# An antibody Fv against a bacterial DUF4160 domain-containing protein

The starting design is an antibody Fv that sets loops from both chains against its target, a bacterial DUF4160 domain-containing protein.

Target: MPVLARFYGMVVKMYLQGKEHGMAHIHVIYGECAGVIDVKTGQMLEGDLPAKALTMVREWTAANRDALLEMWETQSFRQLLPLE

Starting design: VH: EVQLVQSGAEVKKPGESLKISCKGSGYTFTDYSIGWVRQMPGKGLEWMGIIFLIDSETRYSPSFQGQVTISADKSITTAYLQWSSLKASDTAMYYCARGGYDGDDYHGHWGQGTLVTVSS VL: DIVMTQTPLSSPVTLGQPASISCRSSQSLSLLGHPPMFYWLQQRPGQPPRLLIYEASSRASGVPDRFSGSGAGTDFTLKISRVEAEDVGVYYCMQSRQRPSTFGGGTKVEIK

The two are predicted to dock like this:
């Protein structure tokens, strides 16, 4: 599963499974917590993250939405800039 | 090198307070969480609770809610586990651990343990 | 809470022979296509726990290749292909899929 970015102790990944029936999503890992974030809405579909971590991920996701959607559709992954 | 160094062994009486520490080094402390694990003599491992250093949010396992306090001092990269009134049943080994593991960024780091003995 | 059930409780093995440890979770440990949020820990006598396996099958840094993990969903296995004297200790499974994180009861590996 390719790592797309790292920032503030978080690791952002995009995974192939569930594409046919799932929304475009990313996986975010922070410590022992993990969350699945909807790329289009920024909402957490599954999992649990601390509130500040979720806020940062939503900001990063919004800033990178077009690139994330492109990578989801093409399945051609690249690293993106971390949240400043 | 990532290290978690815990405070030394404690011998206490019932009713006394105690605060033990876990100092992290070799990484950006506020980027990770610190969890506390109890191991009673001859028994398995139990999660007690966790502090997320990004915002100092704490969460406790139900069995430990209200029984201990988890806190941190970010300025000295140290997490704490604290009792206001110890019981003999608090006799155990206590470990701190930095968050879980993921990908090429591995998080399976444990402190050396702090033995707490509570007896009359 | 997700219950983690380990078998066997004790695994005496002859030096150089294989060992196999099972762990079952009360719920699936998968997170929407993510590898299982499942771990194996080793605790040698008198030592803190050490992570061996993460994501059910990935070896942690510095872990010998004689340790292998497998499984998905609710059923997981740790195998040691050739048990060495240094492998004596207690092995715990752990999940981080749902809070609180939980451990299995442990499996003691010893040389007979």
């Amino acid at each position: 599963m390719p790592v797309l970015a790292r920032f503030y102790g978080m690791v952002v990944k995009m995974y192939l499974q569930g594409k046919e029936h799932g929304m475009a999503h990313i996986h975010v890992i922070y410590g022992e917590c993990a969350g699945v974030i909807d790329v289009k809405t920024g909402q957490m579909l599954e999992g649990d993250l601390p509130a500040k971590a979720l806020t940062m991920v939503r900001e990063w996701t919004a800033a990178n939405r077009d690139a994330l959607l492109e990578m989801w559709e093409t399945q051609s992954f690249r690293q993106l800039l971390p949240l400043e | 090198e990532v290290q978690l160094v815990q405070s030394g062994a404690e011998v206490k009486k019932p009713g006394e307070s105690l605060k033990i520490s876990c100092k992290g080094s070799g990484y950006t402390f506020t980027d990770y969480s610190i969890g506390w694990v109890r191991q009673m003599p001859g028994k398995g491992l139990e999660w007690m609770g966790i502090i997320f250093l990004i915002d100092s949010e704490t969460r406790y396992s139900p069995s430990f809610q209200g029984q201990v306090t988890i806190s941190a001092d970010k300025s000295i990269t140290t997490a704490y586990l604290q009792w206001s009134s110890l019981k003999a049943s608090d006799t155990a080994m206590y470990y701190c651990a930095r968050g879980g593991y993921d990908g090429d960024d591995y998080h399976g780091h444990w402190g050396q343990g702090t033995l707490v003995t509570v007896s009359s | 809470d997700i219950v983690m059930t380990q078998t066997p409780l004790s695994s005496p093995v002859t030096l150089g022979q294989p060992a196999s440890i099972s762990c079952r979770s009360s719920q699936s440990l998968s997170l929407l296509g993510h590898p299982p949020m499942f771990y194996w820990l080793q605790q040698r006598p008198g030592q803190p726990p050490r992570l061996l396996i993460y994501e059910a099958s990935s070896r942690a840094s510095g872990v010998p290749d004689r340790f292998s993990g497998s499984g998905a969903g609710t059923d997981f296995t740790l195998k040691i292909s050739r048990v060495e004297a240094e492998d004596v200790g207690v092995y715990y499974c752990m999940q981080s899929r749902q809070r609180p994180s939980t451990f299995g009861g442990g499996t003691k590996v010893e040389i007979k």

All structures and binding effects here are model predictions, and experiments might show otherwise. Numbering is sequential along each chain. Antibody residues are marked heavy or light, and all others belong to the target.

Heavy F52 and heavy I54, in CDR-H2, lie against target Y30, with the isoleucine also reaching the helix that carries K52, A53 and M56. Light CDR-L1 spreads over strand residues H25, H27, I29, A34 and V36. Salt bridges link the antibody to target R6, K13, E46 and D48.

## The loops over target Y30 and the strands

What happens with heavy S33G in CDR-H1 and heavy I54Y in CDR-H2?

Result: The design ranks worse than the start, which remains the running best. Heavy S33 only grazes the target, whereas heavy I54 fits against Y30 and the helix. Tyrosine may be too bulky there, or glycine may loosen its loop, but the variant has no reliable pose to settle the matter.

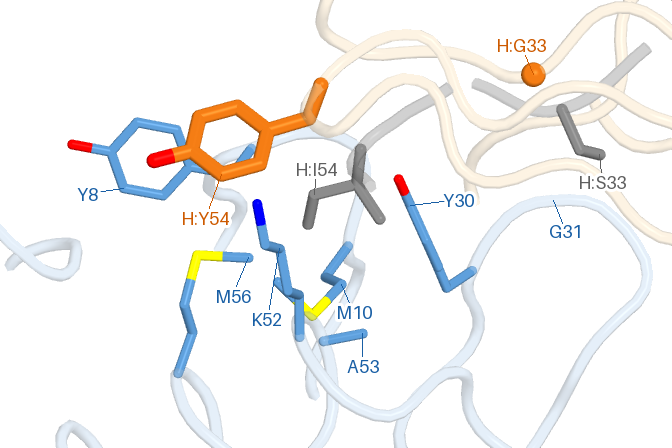
Heavy I54Y and heavy S33G near target Y30, G31, K52 and M56, with old side chains gray, new ones orange and target residues blue. Each close-up shows one of several predicted models, with close polar atoms joined by dashes; the text goes by what most predictions agree on, which may be fewer bonds.

How does heavy Y32V fare alongside light L31H in CDR-L1?

Result: Predicted binding is about the same, and neither edit is kept. Heavy V32 preserves the backbone hydrogen bond to Y30, which needs no ring. Light H31 gives up leucine's contact with A34 and V36 but adds a hydrogen bond to E46, possibly an even trade.

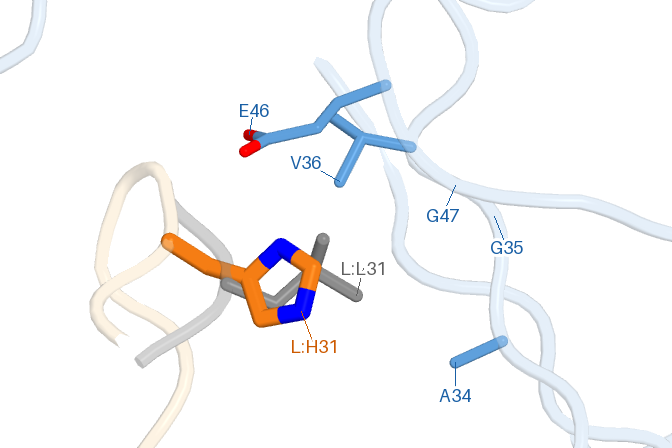
Light L31H beside target A34, V36 and E46.

What if heavy I54R comes with light H34Q?

Result: This design scores far below the running best. The edits put a charge where isoleucine meets Y30 and the helix, and remove a ring that rests on H27 and I29. The variant cannot be placed with confidence, so its contacts and each edit's share of the loss are unknown.

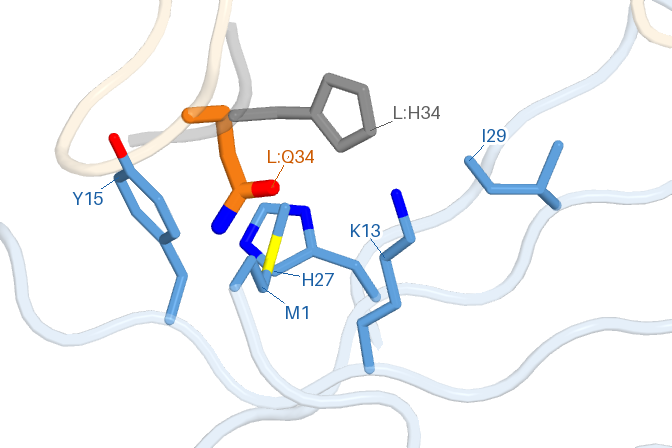
Light H34Q, laid onto the earlier design's pose, near target Y15, H27 and I29.

## Around target E32 and the neighbouring loops

In CDR-L3, what does light S101Y do?

Result: The design ranks far better and becomes the running best. Serine's hydrogen bond to target E32 gives way to a tyrosine lying against that residue. Heavy S33 now bonds to E32, heavy D31 bonds to the G9 backbone and heavy I54 reaches P50, although light E55 loses its salt bridge to K13. The ring plausibly fills space beside the glutamate and helps seat the heavy chain.

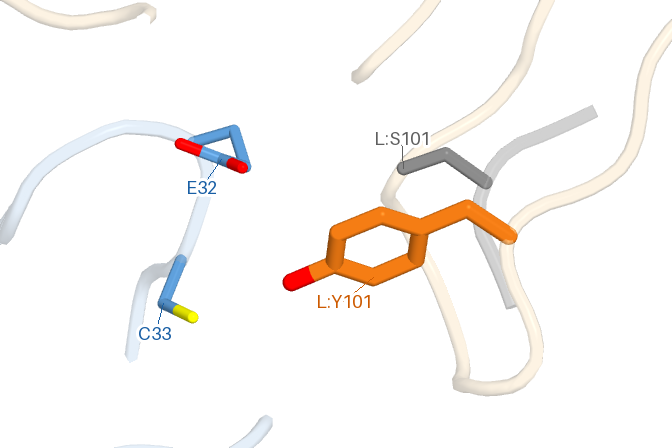
Light S101Y beside target E32 and C33.

With that tyrosine carried forward, what comes of heavy D31Q?

Result: The ranking hardly moves, so aspartate stays. Glutamine exchanges the contacts with G9 for contact with Y8 and a backbone hydrogen bond to Y30. Heavy CDR-H3 gains contacts while heavy T30 and heavy I54 lose their bonds to Y30, and these shifts appear to cancel.

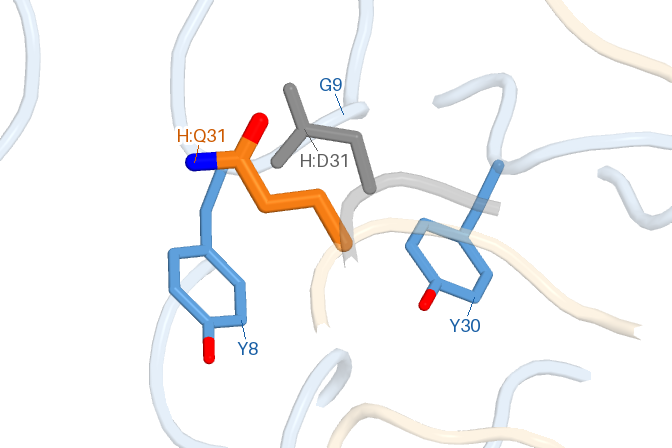
Heavy D31Q with target Y8, G9 and Y30.

How does the interface respond to heavy F52T together with heavy Y106H in CDR-H3?

Result: The modelled interface deteriorates sharply. Threonine still meets Y30 and P50 but lacks phenylalanine's reach to C33, and histidine loses tyrosine's faint contact with G31 and E32. Both large rings may help shape the binding surface, though this design cannot separate their roles.

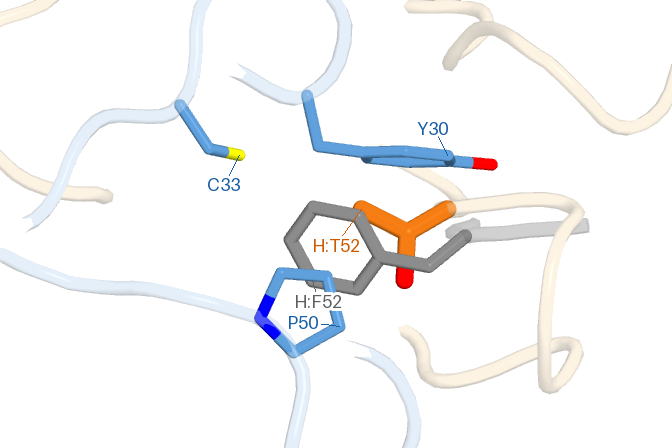
Heavy F52T against target Y30, C33 and P50.

Back in CDR-L1, what is the effect of light M37L?

Result: Predicted binding is stronger, and this becomes the running best. Leucine keeps methionine's contact with A34 and lets go of C33. Heavy Y101 gains a hydrogen bond to K13, while some light-chain packing on I29 and E46 disappears. The contacts offer no clear explanation, though a less flexible hydrophobic side chain may cost less to hold in place.

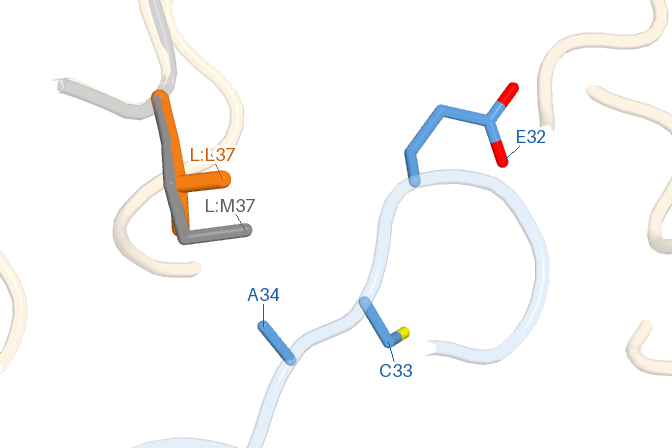
Light M37L near target E32, C33 and A34.

What follows when heavy G99T adds a side chain to CDR-H3?

Result: The design falls far below the running best. Glycine only skims G31 and E32, whereas threonine presses against E32, and heavy D31 loses its bond to G9. Despite contacts gained elsewhere, the loop may need the clearance or backbone freedom that glycine provides.

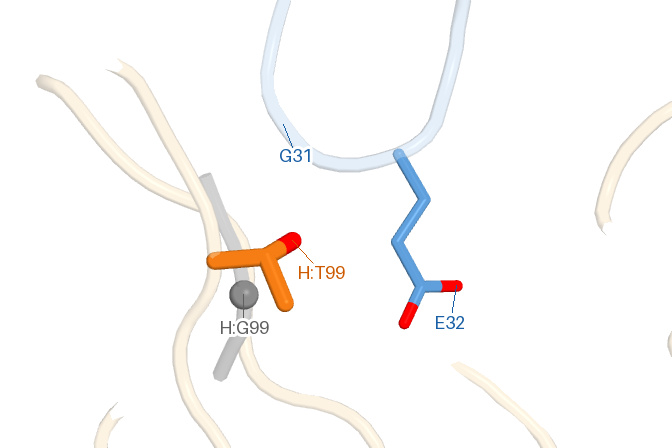
Heavy G99T beside target G31 and E32.

## The light-chain loops near target E46

Where does light S30L leave the design?

Result: It ranks about level with the running best and is not kept. Neither serine nor leucine makes lasting contact with the target, so the added hydrophobic surface seems to have nothing to bury itself against.

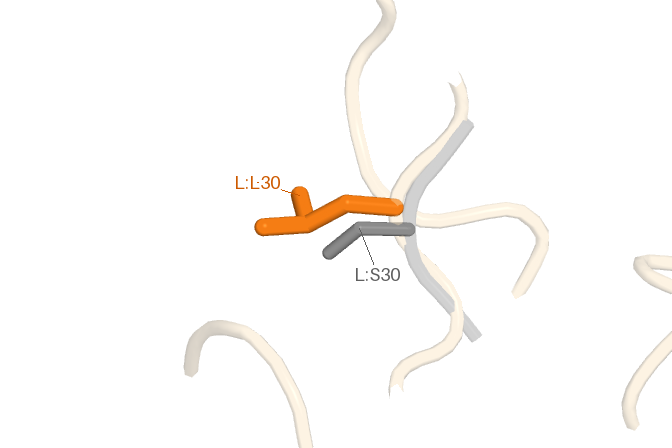
Light S30L, with no target residue close enough to be drawn.

What if CDR-L3 swaps a charge and a ring, through light R97Y and light Y101R?

Result: Predicted binding is weaker. Light Y97 replaces the salt bridge to E46 with a hydrogen bond and packing. Light R101 forms a salt bridge to E32 in place of the ring contact, and heavy S33 loses its bond to that glutamate. The new charge pair apparently does not repay these losses, though either edit could be responsible.

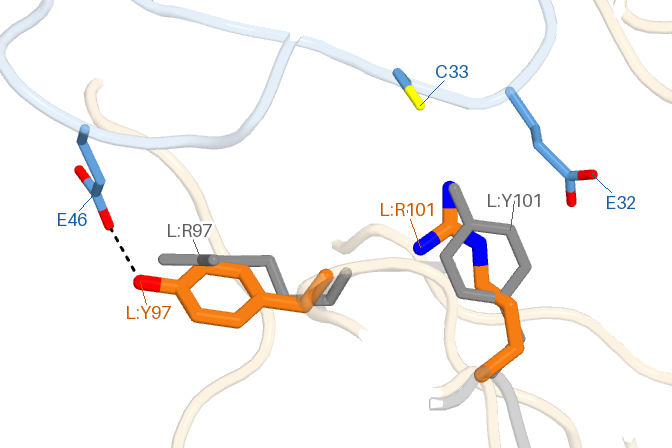
Light Y101R and light R97Y with target E32, C33 and E46.

How do heavy Y32L and light L31R perform together?

Result: They rank far worse than the running best, and no dependable pose emerges. Before the edits, heavy Y32 bonds to Y30 through its backbone and light L31 covers A34, V36 and E46. Arginine may suit that partly hydrophobic patch poorly despite the nearby acid, but this pair alone cannot show it.

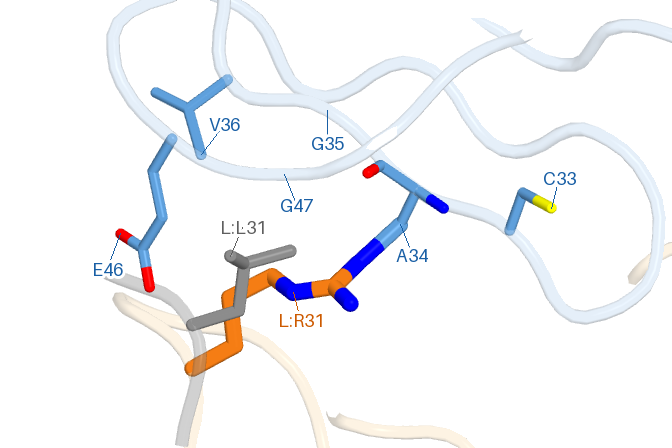
Light L31R near target A34, V36, E46 and G47.

## Heavy-chain contacts with the helix and the E32 loop

What does one extra methylene do in heavy D55E?

Result: Predicted binding is much weaker. Glutamate, like aspartate, lies against K52 and bonds to its backbone. However, heavy I54 trades P50 for M56, and heavy G103 loses a backbone bond to R6. The longer side chain may shift the fit, but these modest changes do not fully explain so large a drop.

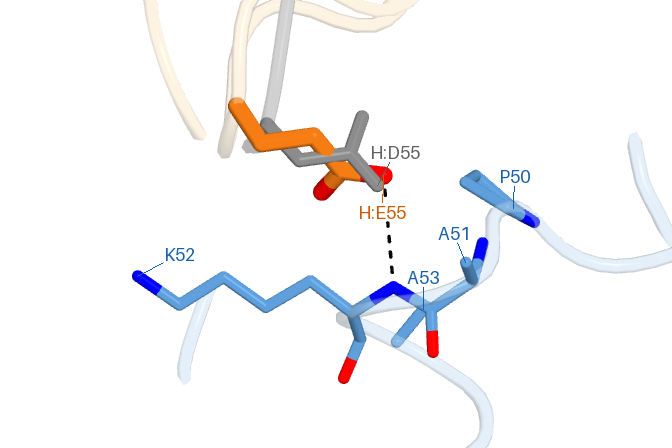
Heavy D55E beside target P50, A51, K52 and A53.

And what of heavy Y106Q on its own?

Result: This design scores far below the running best. Tyrosine's slight contact with G31 and E32 vanishes, as does the bond from heavy G103 to R6. So little direct contact suggests that the ring also supports the shape of CDR-H3, which would fit the earlier design containing heavy Y106H.

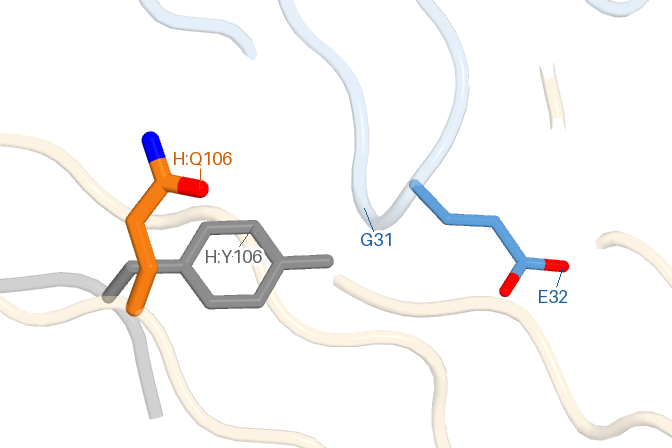
Heavy Y106Q near target G31 and E32.

## From the histidine pair across to the helix

What happens when CDR-L1 moves its glycine along, with light G33T and light H34G?

Result: The modelled interface improves, and both edits join the running best. Light T33 hydrogen-bonds to H25 and H27, where glycine made only glancing contact with the target. Light G34 gives up most of histidine's contact with H27, and light L32 loses its backbone bond there. Threonine's hydroxyl suits the histidines and the new glycine may let the loop adjust, but the credit belongs to the pair.

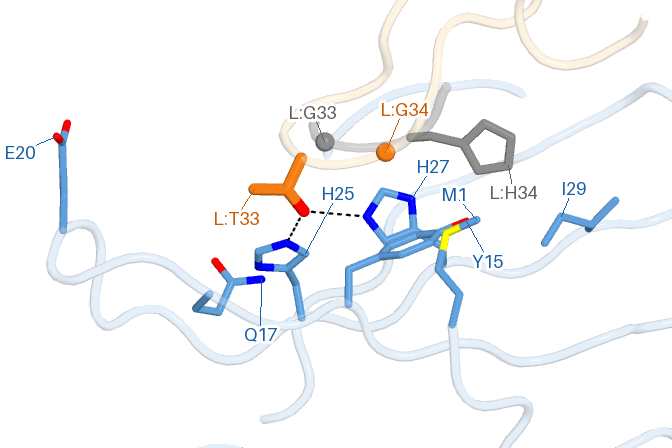
Light G33T and light H34G with target Y15, H25, H27 and I29.

How does CDR-H2 take the aromatic edits heavy I54F and heavy D55W?

Result: The design ranks far worse than the running best. Heavy F54 meets Y8 and M56, leaving isoleucine's place against P50, K52 and A53. Heavy W55 spreads over that surface but lacks aspartate's hydrogen bonds to the A51 and K52 backbone, and heavy E57 also loses its bond to A51. Broad coverage seems a poor substitute for a precise polar fit at the start of the helix.

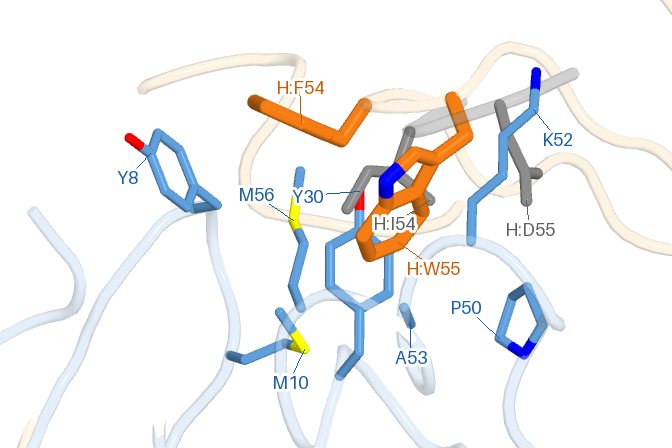
Heavy D55W and heavy I54F among target Y8, Y30, P50, K52 and M56.

## The target segment from Y30 to E32

What does heavy Y106P bring to CDR-H3?

Result: The modelled interface deteriorates greatly. In the running best, heavy Y106 now rests against E32, while proline holds no stable target contact. Hydrogen bonds to G9 and A51 also disappear. Proline may distort the loop, but glutamine's similar outcome points to the missing tyrosine as the shared cause.

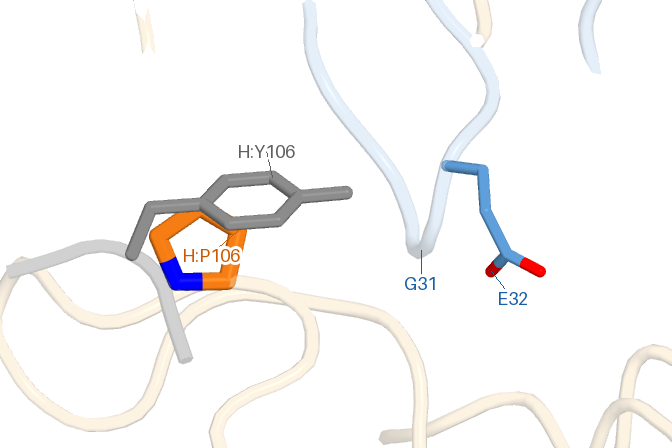
Heavy Y106P near target G31 and E32.

What does a positive charge in CDR-L3, light S96K, change?

Result: Predicted binding is essentially unchanged, and serine stays. Lysine replaces a hydrogen bond to the E32 backbone with packing and a salt bridge to that residue, while light L37 loses contact with A34. The cost of stripping water from the charges may offset their attraction.

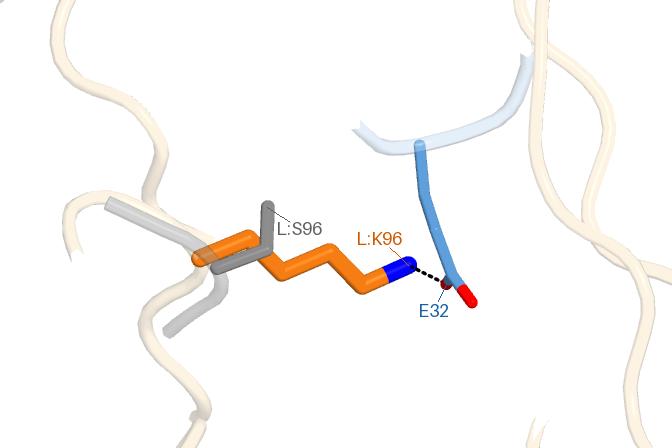
Light S96K beside target E32.

How does heavy Y32L fare by itself?

Result: It scores below the running best. Leucine keeps the backbone bond to Y30, but heavy T30 loses its own, and bonds to G9 and A51 go as other contacts form. Valine here leaves the ranking level when paired with light L31H, so leucine's particular shape may matter more than the missing ring. The steeper fall with light L31R, on an earlier running best, suggests that the arginine adds its own penalty.

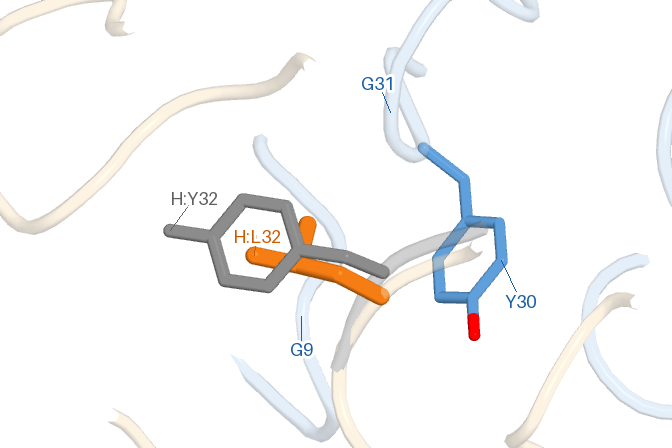
Heavy Y32L with target G9, Y30 and G31.

## The whole interface

The best design overall carries light G33T, light H34G, light M37L and light S101Y, with the heavy chain unchanged. It ranks far better than the start, and its interface is predicted with confidence.

Final design: VH: EVQLVQSGAEVKKPGESLKISCKGSGYTFTDYSIGWVRQMPGKGLEWMGIIFLIDSETRYSPSFQGQVTISADKSITTAYLQWSSLKASDTAMYYCARGGYDGDDYHGHWGQGTLVTVSS VL: DIVMTQTPLSSPVTLGQPASISCRSSQSLSLLTGPPLFYWLQQRPGQPPRLLIYEASSRASGVPDRFSGSGAGTDFTLKISRVEAEDVGVYYCMQSRQRPYTFGGGTKVEIK

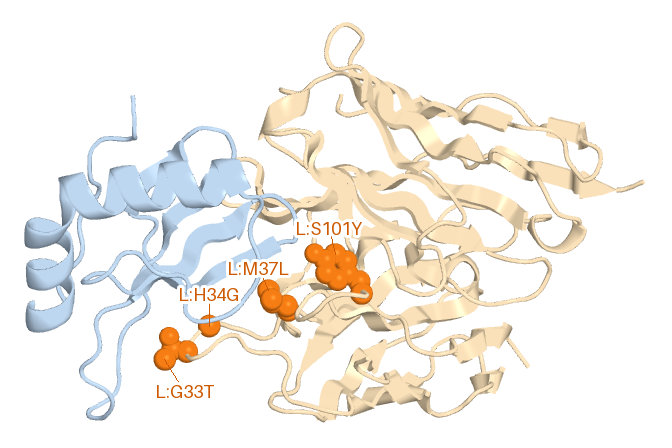
The whole final complex, with the target pale blue, the binder pale orange and side chains that differ from the start as orange spheres.

What, then, does this target want from a binder? Around target E32, the predictions favor tyrosines at light 101 and heavy 106, a small hydrogen-bonding residue at heavy 33 and glycine at heavy 99. Designs that offer E32 a salt bridge bring no gain.

On the strands, they favor leucines at light 31, light 32 and light 37 over A34 and V36, with threonine and glycine at light 33 and light 34 beside the target histidines. At Y30 and the helix, they favor aromatic heavy F52, branched heavy I54 and the short acid heavy D55. The best design also keeps arginines against E46 and D48 and an aspartate against R6.

The predictions argue against lengthening heavy D55, replacing heavy Y106, crowding heavy G99 or putting leucine at heavy 32. Every design with a bulkier residue at heavy 54 also ranks lower, though each includes a second edit. Across this surface, an added contact is worth judging by what it displaces in the neighbouring loops.